# Side-chain replacements in an antibody Fv designed against NFATC1

The target was bovine nuclear factor of activated T-cells, cytoplasmic 1 (NFATC1).

Target sequence: PSLPALDWQLPSHSGPYELRIEVQPKSHHRAHYETEGSRGAVKASAGGHPSVQLHGYVESEPLTLQLFIGTADDRLLRPHAFYQVHRITGKTVSTASHEAVVCSTKVLEIPLLPENNMRATIDCAGILKLRNSDIELRKGETDIGRKNTRVRLVFRVHIPQPNGRTLSLQVASNPIECSQRSA

Starting Fv, numbered sequentially along each chain: VH: QVQLQESGPGLVKPSETLSLTCTVSGGSISSYYVHWVRQAPGKGLEWLGVIYYSGDTDYNDPFTSRLTISVDTSKNQFSLKLSSVTAADTAVYYCARGYRYDWSGYFDYWGQGTLVTVSS VL: EIVLTQSPDFQSVTPKEKVTITCRASQSIGSSIHWYQQKPDQSPKLLIKYASQSFSGIPSRFSGSGSGTDFTLTINSLEAEDAATYYCHQSSSLPYTFGQGTKLEIK

The predicted pose of the binder on its target:
Amino acid sequence: PSLPALDWQLPSHSGPYELRIEVQPKSHHRAHYETEGSRGAVKASAGGHPSVQLHGYVESEPLTLQLFIGTADDRLLRPHAFYQVHRITGKTVSTASHEAVVCSTKVLEIPLLPENNMRATIDCAGILKLRNSDIELRKGETDIGRKNTRVRLVFRVHIPQPNGRTLSLQVASNPIECSQRSA
Amino acid sequence: QVQLQESGPGLVKPSETLSLTCTVSGGSISSYYVHWVRQAPGKGLEWLGVIYYSGDTDYNDPFTSRLTISVDTSKNQFSLKLSSVTAADTAVYYCARGYRYDWSGYFDYWGQGTLVTVSS
Amino acid sequence: EIVLTQSPDFQSVTPKEKVTITCRASQSIGSSIHWYQQKPDQSPKLLIKYASQSFSGIPSRFSGSGSGTDFTLTINSLEAEDAATYYCHQSSSLPYTFGQGTKLEIK
């Protein structure tokens, strides 16, 4: 494939470009099972929602911001085995999005628009907890989903270059604890 | 330069299925969505639906039971099938390119259009 | 669904005149409106995106303005080649909808 696999380690800065999380998510977000109602979008600590901006991009073409759920406790950042991004829609969501699947990982696609200074508010993303029957375990992993409850939001952008190549950037959020906590 | 080209039969009998193909040349389809829009003779533009690169679709409500939009990424081709057609489906059919997300919304490239007449 | 109502439906104009076409949305769409020109027997051509942003290669005599529910396309010095039908198009929500069109003819 022409784009990096989701488990490849990519920089957040290259040449004139930097992909940056301007507003970090809260450290906790209760994920939901497929059979439950959505628990809503990930929120920021001070209220509102996380935001992401691509700096240094001066072209007029919109780009696609990818979002998937990655590991928080592994030595390497990779798609999380037990959590997937969940698309949130409705009248309280201002940011349009689309779900895609890349190698069994759900990826949320979000616009980065020049008219918005290549900045997106992430009010369209929730977190879904996968059931054991839906999990495709990678070689060497164990099924310890009840203990592996911390994730990161992982953002990618792919920037077409004049020479026909694509420059890919990645940034991960602060960890988010997804386990249910009693009131 | 990106070009979109519609093709298919110009005459379709009532109750049969209208089938069209949109071929994209001069660029990759991986960054864009293809929309279908039609225009009855002497009338305005009517959005029919969109297909995302993933193969997912959204259709305008009146067409959800009759319309199928699909993609063959190996051929850079998109297809439209509209079943159970009537004379009201007589129109020029366009494919149009939007950016990969609905929110970009505008159509920067259009095919030349193909007239489909529904008649016995 | 969001209804777009254009005004006027038809206008006969003299070259060099300023022409104003309006589009009103049935509910707020922010700036998610786009303007197209369609000449006879041709496909639509994008002029203005997001209410006021000129598309690449479009003559400067075309401009757009507005936000919310009321939008305007302006042609500041009409040329003969501008005889066409003009459509507004909203992309705030699905289904996308178009205005009914405004036909401009040269006197």
């Amino acid at each position: 494939p022409s784009l990096p696999a989701l488990d490849w380690q990519l920089p957040s800065h290259s040449g004139p470009y930097e992909l940056r999380i301007e507003v970090q998510p809260k450290s906790h977000h209760r994920a939901h099972y497929e059979t439950e109602g959505s628990r809503g979008a990930v929120k920021a600590s001070a209220g509102g929602h996380p935001s992401v901006q691509l700096h240094g991009y001066v072209e007029s073409e919109p780009l696609t911001l990818q979002l998937f759920i990655g590991t928080a406790d592994d030595r390497l950042l990779r798609p999380h085995a037990f959590y997937q991004v969940h698309r949130i829609t409705g009248k309280t969501v201002s940011t349009a999005s689309h779900e895609a699947v890349v190698c069994s990982t759900k990826v949320l696609e979000i616009p980065l628009l020049p008219e918005n200074n290549m900045r997106a508010t992430i009010d369209c993303a929730g977190i879904l907890k996968l059931r054991n029957s839906d999990i495709e375990l990678r070689k060497g992993e164990t099924d310890i989903g009840r203990k592996n409850t911390r994730v990161r939001l992982v953002f990618r952008v792919h920037i077409p270059q004049p020479n026909g190549r694509t420059l890919s950037l990645q940034v991960a959020s602060n960890p988010i604890e997804c386990s249910q906590r009693s009131a | 330069q990106v070009q979109l080209q519609e093709s298919g039969p110009g005459l379709v009998k009532p109750s049969e299925t209208l089938s069209l193909t949109c071929t994209v040349s001069g660029g990759s389809i991986s960054s864009y969505y293809v929309h279908w829009v039609r225009q009855a003779p002497g009338k305005g533009l009517e959005w029919l639906g969109v297909i995302y690169y993933s193969g997912d679709t959204d259709y305008n409500d009146p067409f959800t039971s009759r319309l199928t939009i699909s993609v063959d990424t190996s051929k850079n081709q998109f297809s439209l099938k509209l079943s159970s057609v009537t004379a009201a489906d007589t129109a020029v059919y366009y494919c149009a390119r939007g950016y990969r997300y609905d929110w970009s919304g505008y159509f920067d490239y259009w095919g030349q259009g193909t007239l489909v007449t529904v008649s016995s | 669904e969001i209804v777009l109502t254009q005004s006027p439906d038809f206008q006969s104009v003299t070259p060099k005149e300023k022409v104003t076409i309006t589009c009103r949305a049935s509910q707020s769409i922010g700036s998610s409106i786009h303007w197209y020109q369609q000449k006879p027997d041709q496909s639509p051509k994008l002029l203005i995106k997001y209410a006021s942003q000129s598309f690449s290669g479009i003559p400067s005599r075309f401009s757009g303005s507005g936000s919310g529910t009321d939008f305007t396309l302006t042609i500041n010095s009409l040329e003969a080649e501008d005889a066409a039908t003009y459509y507004c198009h909203q992309s705030s929500s699905l289904p996308y909808t178009f205005g009914q069109g405004t036909k401009l003819e040269i006197k």

All structures and binding effects described here were computed rather than measured.

## Heavy CDR-H2, its framework and the surrounding loops

Binding-wise, the mutant combining heavy D56S, D61T and Y106R was predicted to be unchanged. Neither it nor the starting Fv could be placed reliably on the target, and the starting Fv remained the parent sequence.

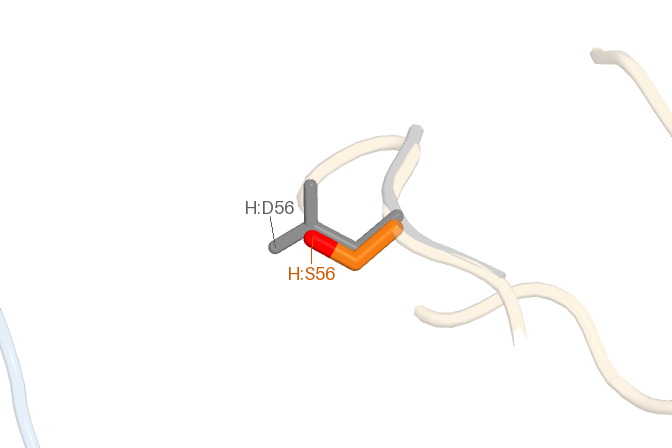
Heavy D56S is shown with the old side chain gray and the new orange; target residues, blue in close-ups, were too distant to draw. Here and below, any dashes link polar atoms that lie close in one sampled model; some don't hold up in repeat predictions, and the text doesn't count them.

When heavy D56S and D61T were applied with heavy D102P in CDR-H3, predicted binding stayed flat. Removing these acidic side chains produced no well-defined complex.

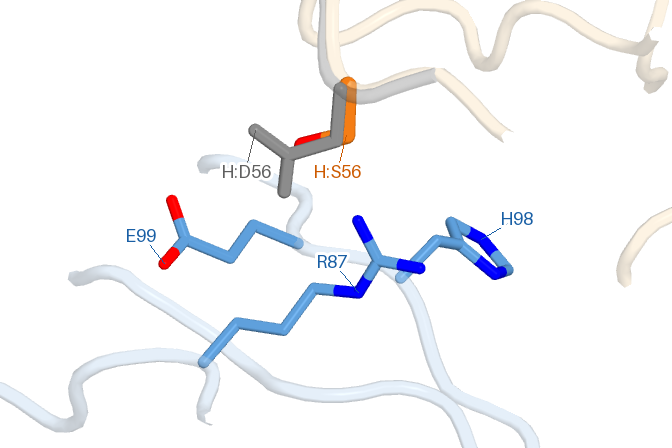
Heavy D56S is shown with target R87, H98 and E99.

Heavy D56S and D61T with light S92W in CDR-L3 left computed binding level with the parent sequence. Its placement was again too uncertain for contacts to be read.

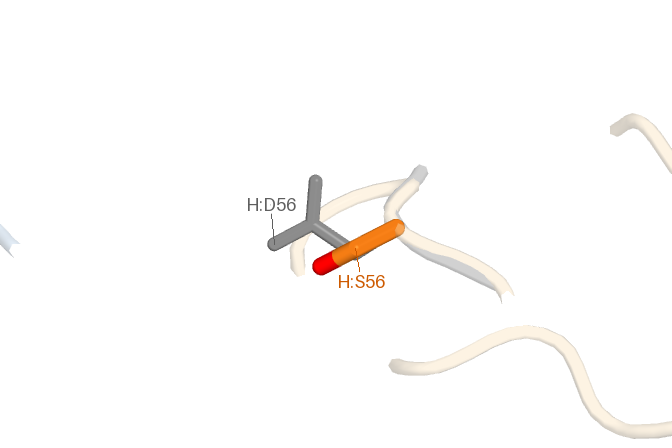
Heavy D56S is shown, with no target residue in range.

With heavy S31Y in CDR-H1 joining heavy D56S and D61T, the complex was expected to form no more readily than before. The added aromatic ring did not settle the binding mode.

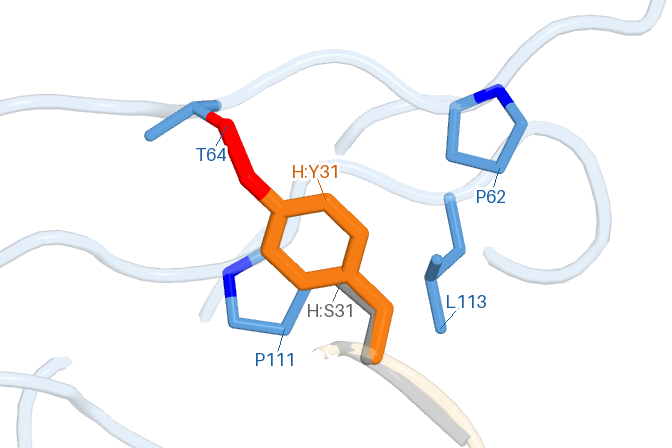
Heavy S31Y is shown with target P62, T64, P111 and L113.

Modelling of heavy D56S and D61T with light Y50R in CDR-L2 gave unaltered, poor binding. Although its interface remained undefined, this mutant became the parent sequence.

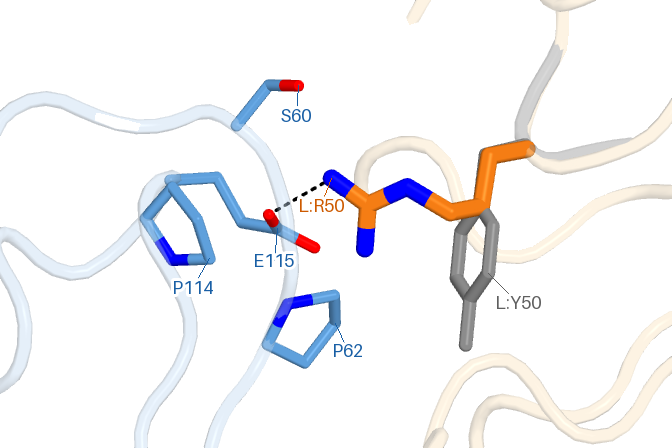
Light Y50R is shown with target S60, P62, P114 and E115.

With heavy S56D, heavy Y101S and light Q53R engineered in, the Fv was predicted to be a far tighter partner, and it became the parent sequence. A defined complex emerged. The restored heavy D56 lay against target R87 and hydrogen-bonded to the backbone of target E99, despite that residue's nearby negative charge. Heavy S101 made no consistent contact, and light R53 only grazed target S60. An acid beside arginine is plausibly favorable, but the starting Fv also had D56, and no single replacement could be credited.

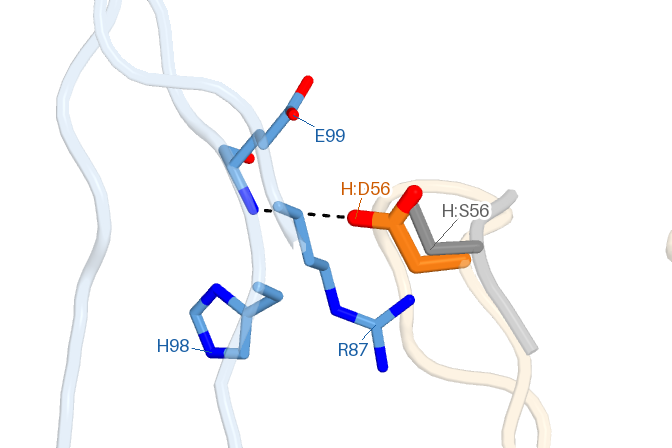
Heavy S56D is shown with target R87, H98 and E99.

## The light-chain loops and their heavy-chain partners

The mutant with heavy S104R, light S32N and light S91Y was severely impaired in predicted binding. In the parent sequence, light S32 hydrogen-bonded to target E115, while the other two serines had no stable partner. The mutant could not be placed reliably, so contacts did not reveal the cause.

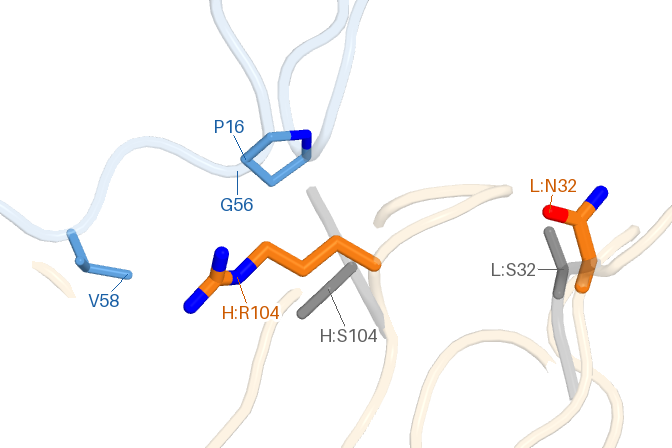
Heavy S104R and light S32N are shown with target P16, G56 and V58.

When light S32N, R50Y and S92Y were applied, computed binding stayed about flat, and the parent sequence was kept. Light R50 had hydrogen-bonded to the target S60 backbone and rested on P62; the tyrosine lay against target E115 instead. Light N32 packed against E115 and hydrogen-bonded to target N116 in place of E115. Light Y92 turned glancing contacts with target S94 and N116 into packing against N116, while heavy D102 left target P62. Gains and losses may have cancelled.

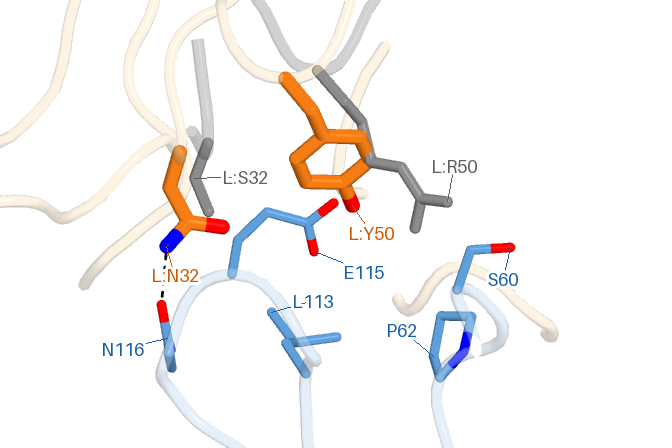
Light S32N and R50Y are shown with target S60, P62, E115 and N116.

Heavy D56S with light R50Y and R53Q sent predicted binding far below that of the parent sequence. The side chains that had bonded to the target backbone at E99 and S60 were gone, and the complex lost definition. Since R50Y had just been tolerated in another combination and light R53 was peripheral, losing heavy D56 was the likeliest cause, though it was not isolated.

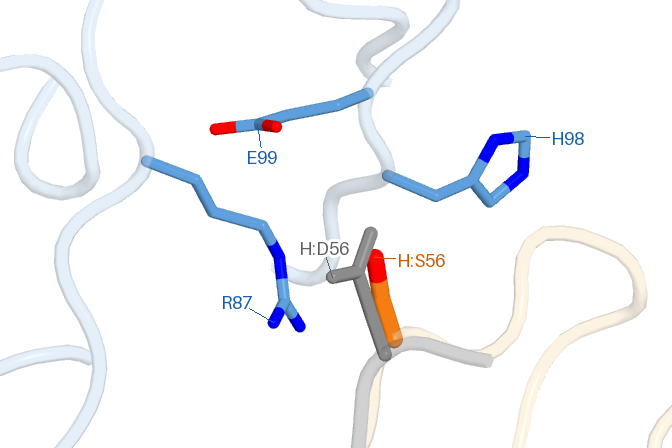
Heavy D56S is shown with target R87, H98 and E99.

With light S91Y alone, the complex was expected to form far more readily, and this mutant became the parent sequence. Where serine had made no lasting contact, tyrosine packed against target L113 and E115 and hydrogen-bonded to E115. Its ring probably filled space that serine could not, while retaining a polar group suited to glutamate. Light S32 gained a hydrogen bond to target N116, and light R50 settled against E115. Heavy D56 escaped the like charge of target E99, although heavy R100 lost its salt bridge to target E109. The earlier loss involving S91Y therefore appeared to depend on its companions, heavy S104R and light S32N.

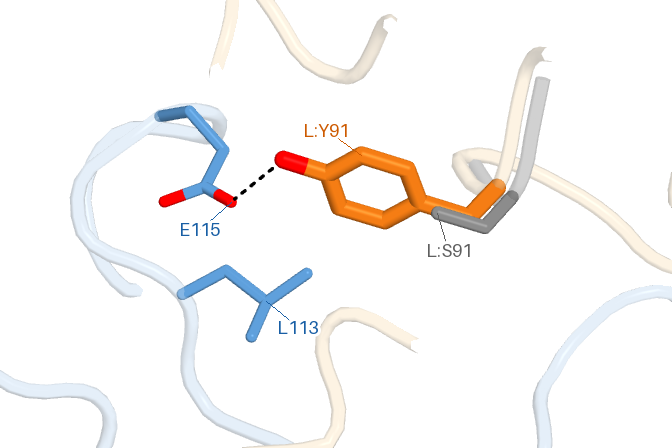
Light S91Y is shown with target L113 and E115.

Modelling of heavy S54Y with light R53N gave greatly impaired binding. Heavy S54 had only brushed target H98 and E99, as light R53 had target S60, and the mutant yielded no dependable structure. Crowding by tyrosine or the loss of positive charge might have been responsible, but the contacts could not decide.

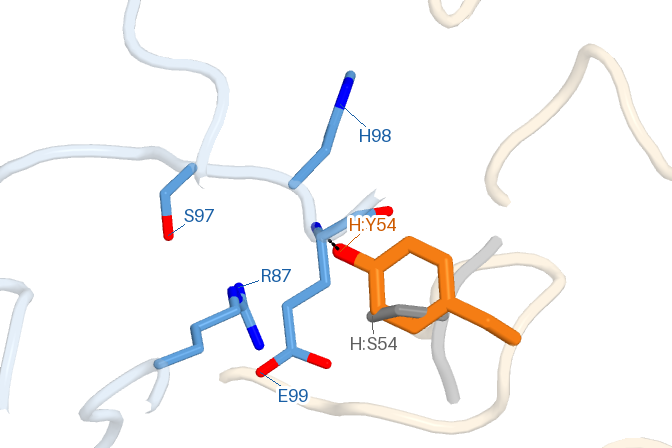
Heavy S54Y is shown with target R87, S97, H98 and E99.

## CDR-H3, CDR-L1 and CDR-L3 around target E115 and N116

With heavy Y99G, heavy S104R and light S32N built in, the Fv was predicted to be an essentially unchanged partner and was not carried forward. Heavy position 99 made no stable contact either way. Heavy S104 had skimmed target E115, whereas arginine formed a salt bridge with target E61 and lay against P62. Heavy S101 gained a backbone hydrogen bond to target T64, and heavy W103 gained packing against P62 and T64.

Light-chain losses may have offset these gains. Light N32 packed against target E115 without serine's bond to N116, light R50 lost its salt bridge to E115, and light Y91 lost its L113 packing and E115 hydrogen bond.

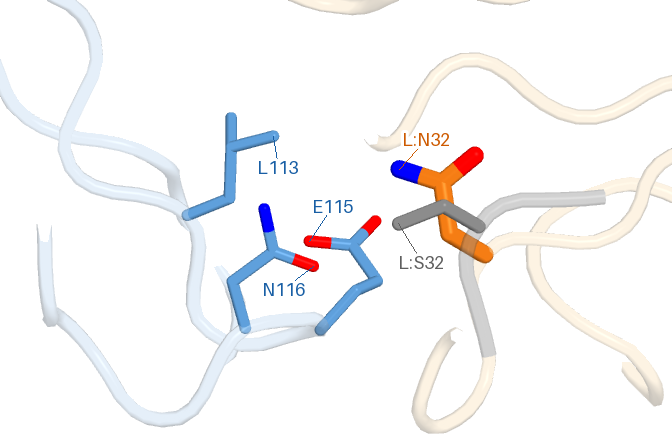
Light S32N is shown with target L113, E115 and N116.

When light S92Y was applied alone, predicted binding stayed about level, and the parent sequence was retained. Tyrosine rested on target N116, which serine had hardly reached. Light S93 met target S94, and heavy R100 regained its salt bridge to target E109. However, light Y91 left target L113, heavy T61 left target K91, and heavy D56 again approached the charge of target E99, suggesting an even trade.

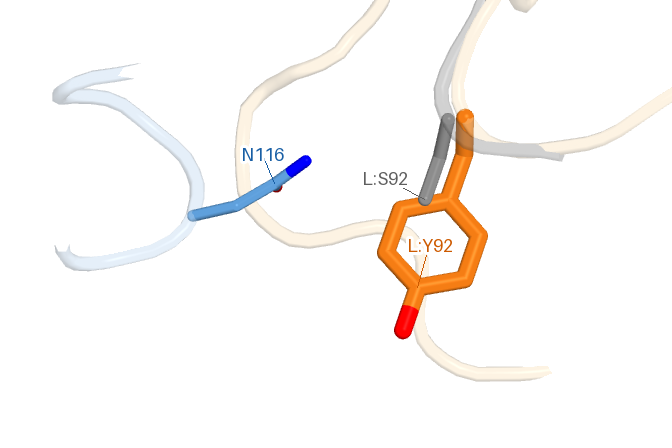
Light S92Y is shown with target N116.

Heavy S104R with light S32N and S92Y brought computed binding sharply down from the parent sequence. Of the replaced serines, only light S32 had been firmly engaged, through its hydrogen bond to target N116. No reliable complex remained to explain the loss.

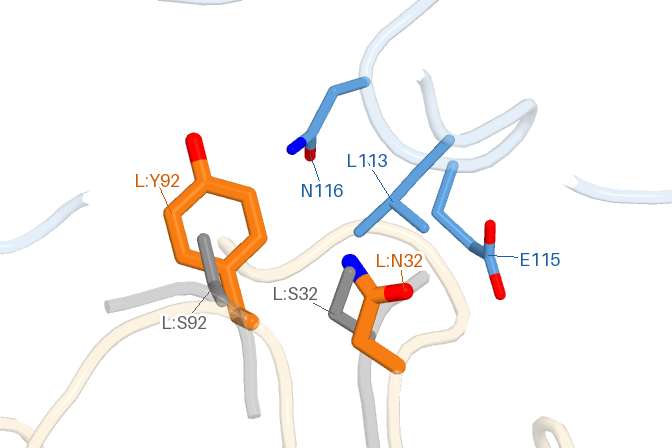
Light S32N and S92Y are shown with target L113, E115 and N116.

With only heavy S104R and light S92Y, the complex was expected to form about as readily as with the parent sequence, which was kept. In place of the serines' faint contacts, heavy R104 hydrogen-bonded to the target S60 backbone, packed against P62 and formed a salt bridge with E115, while light Y92 met target N116. These additions brought no clear benefit. The preceding mutant differed only by light S32N, implicating that replacement in this background, although it had been tolerated alongside light R50Y or heavy Y99G.

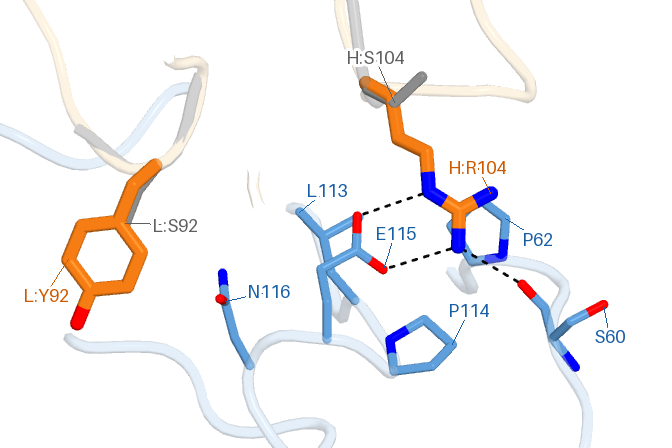
Heavy S104R and light S92Y are shown with target S60, P62, E115 and N116.

## The whole interface

The best design carried heavy D61T and Y101S with light Y50R, Q53R and S91Y. It was predicted to bind far better than the starting Fv, and its interface was modelled with moderate confidence.

Final Fv: VH: QVQLQESGPGLVKPSETLSLTCTVSGGSISSYYVHWVRQAPGKGLEWLGVIYYSGDTDYNTPFTSRLTISVDTSKNQFSLKLSSVTAADTAVYYCARGYRSDWSGYFDYWGQGTLVTVSS VL: EIVLTQSPDFQSVTPKEKVTITCRASQSIGSSIHWYQQKPDQSPKLLIKRASRSFSGIPSRFSGSGSGTDFTLTINSLEAEDAATYYCHQYSSLPYTFGQGTKLEIK

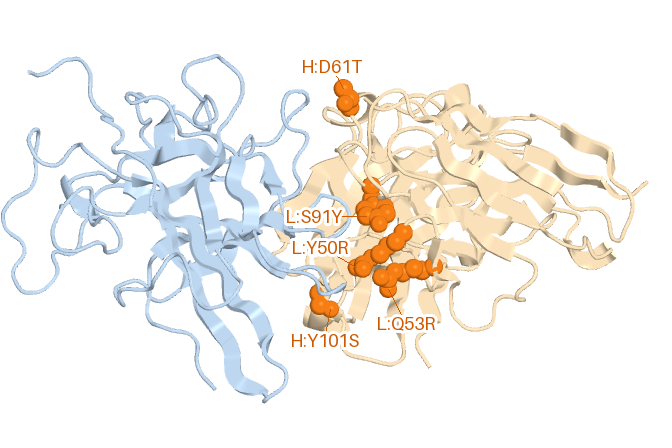
The final complex is shown with the target pale blue, the binder pale orange and the side chains that differ from the start as orange spheres.

On the light chain, the predictions most clearly favored tyrosine at position 91, against target L113 and E115. Around it, the small, polar light S32 bonded to target N116, and the basic light R50 paired with E115, although arginine was not shown to be essential. Light L94 packed against target S94 and A96.

On the heavy chain, the favored design offered acidic D56 and D58 to target R87, and aromatic Y33, Y52 and Y53 to target H98. Heavy W103 covered target A96, H98 and E109 to P111 and hydrogen-bonded to T64. Of these heavy positions, only 56 was varied, so the others' roles rested on modelled contacts alone.

The predictions favored avoiding heavy D56S with loss of light R50 and R53, heavy S54Y with light R53N, and heavy S104R with light S32N while heavy Y99 remained. Larger side chains at heavy 104 and light 92 added contacts without improving predicted binding.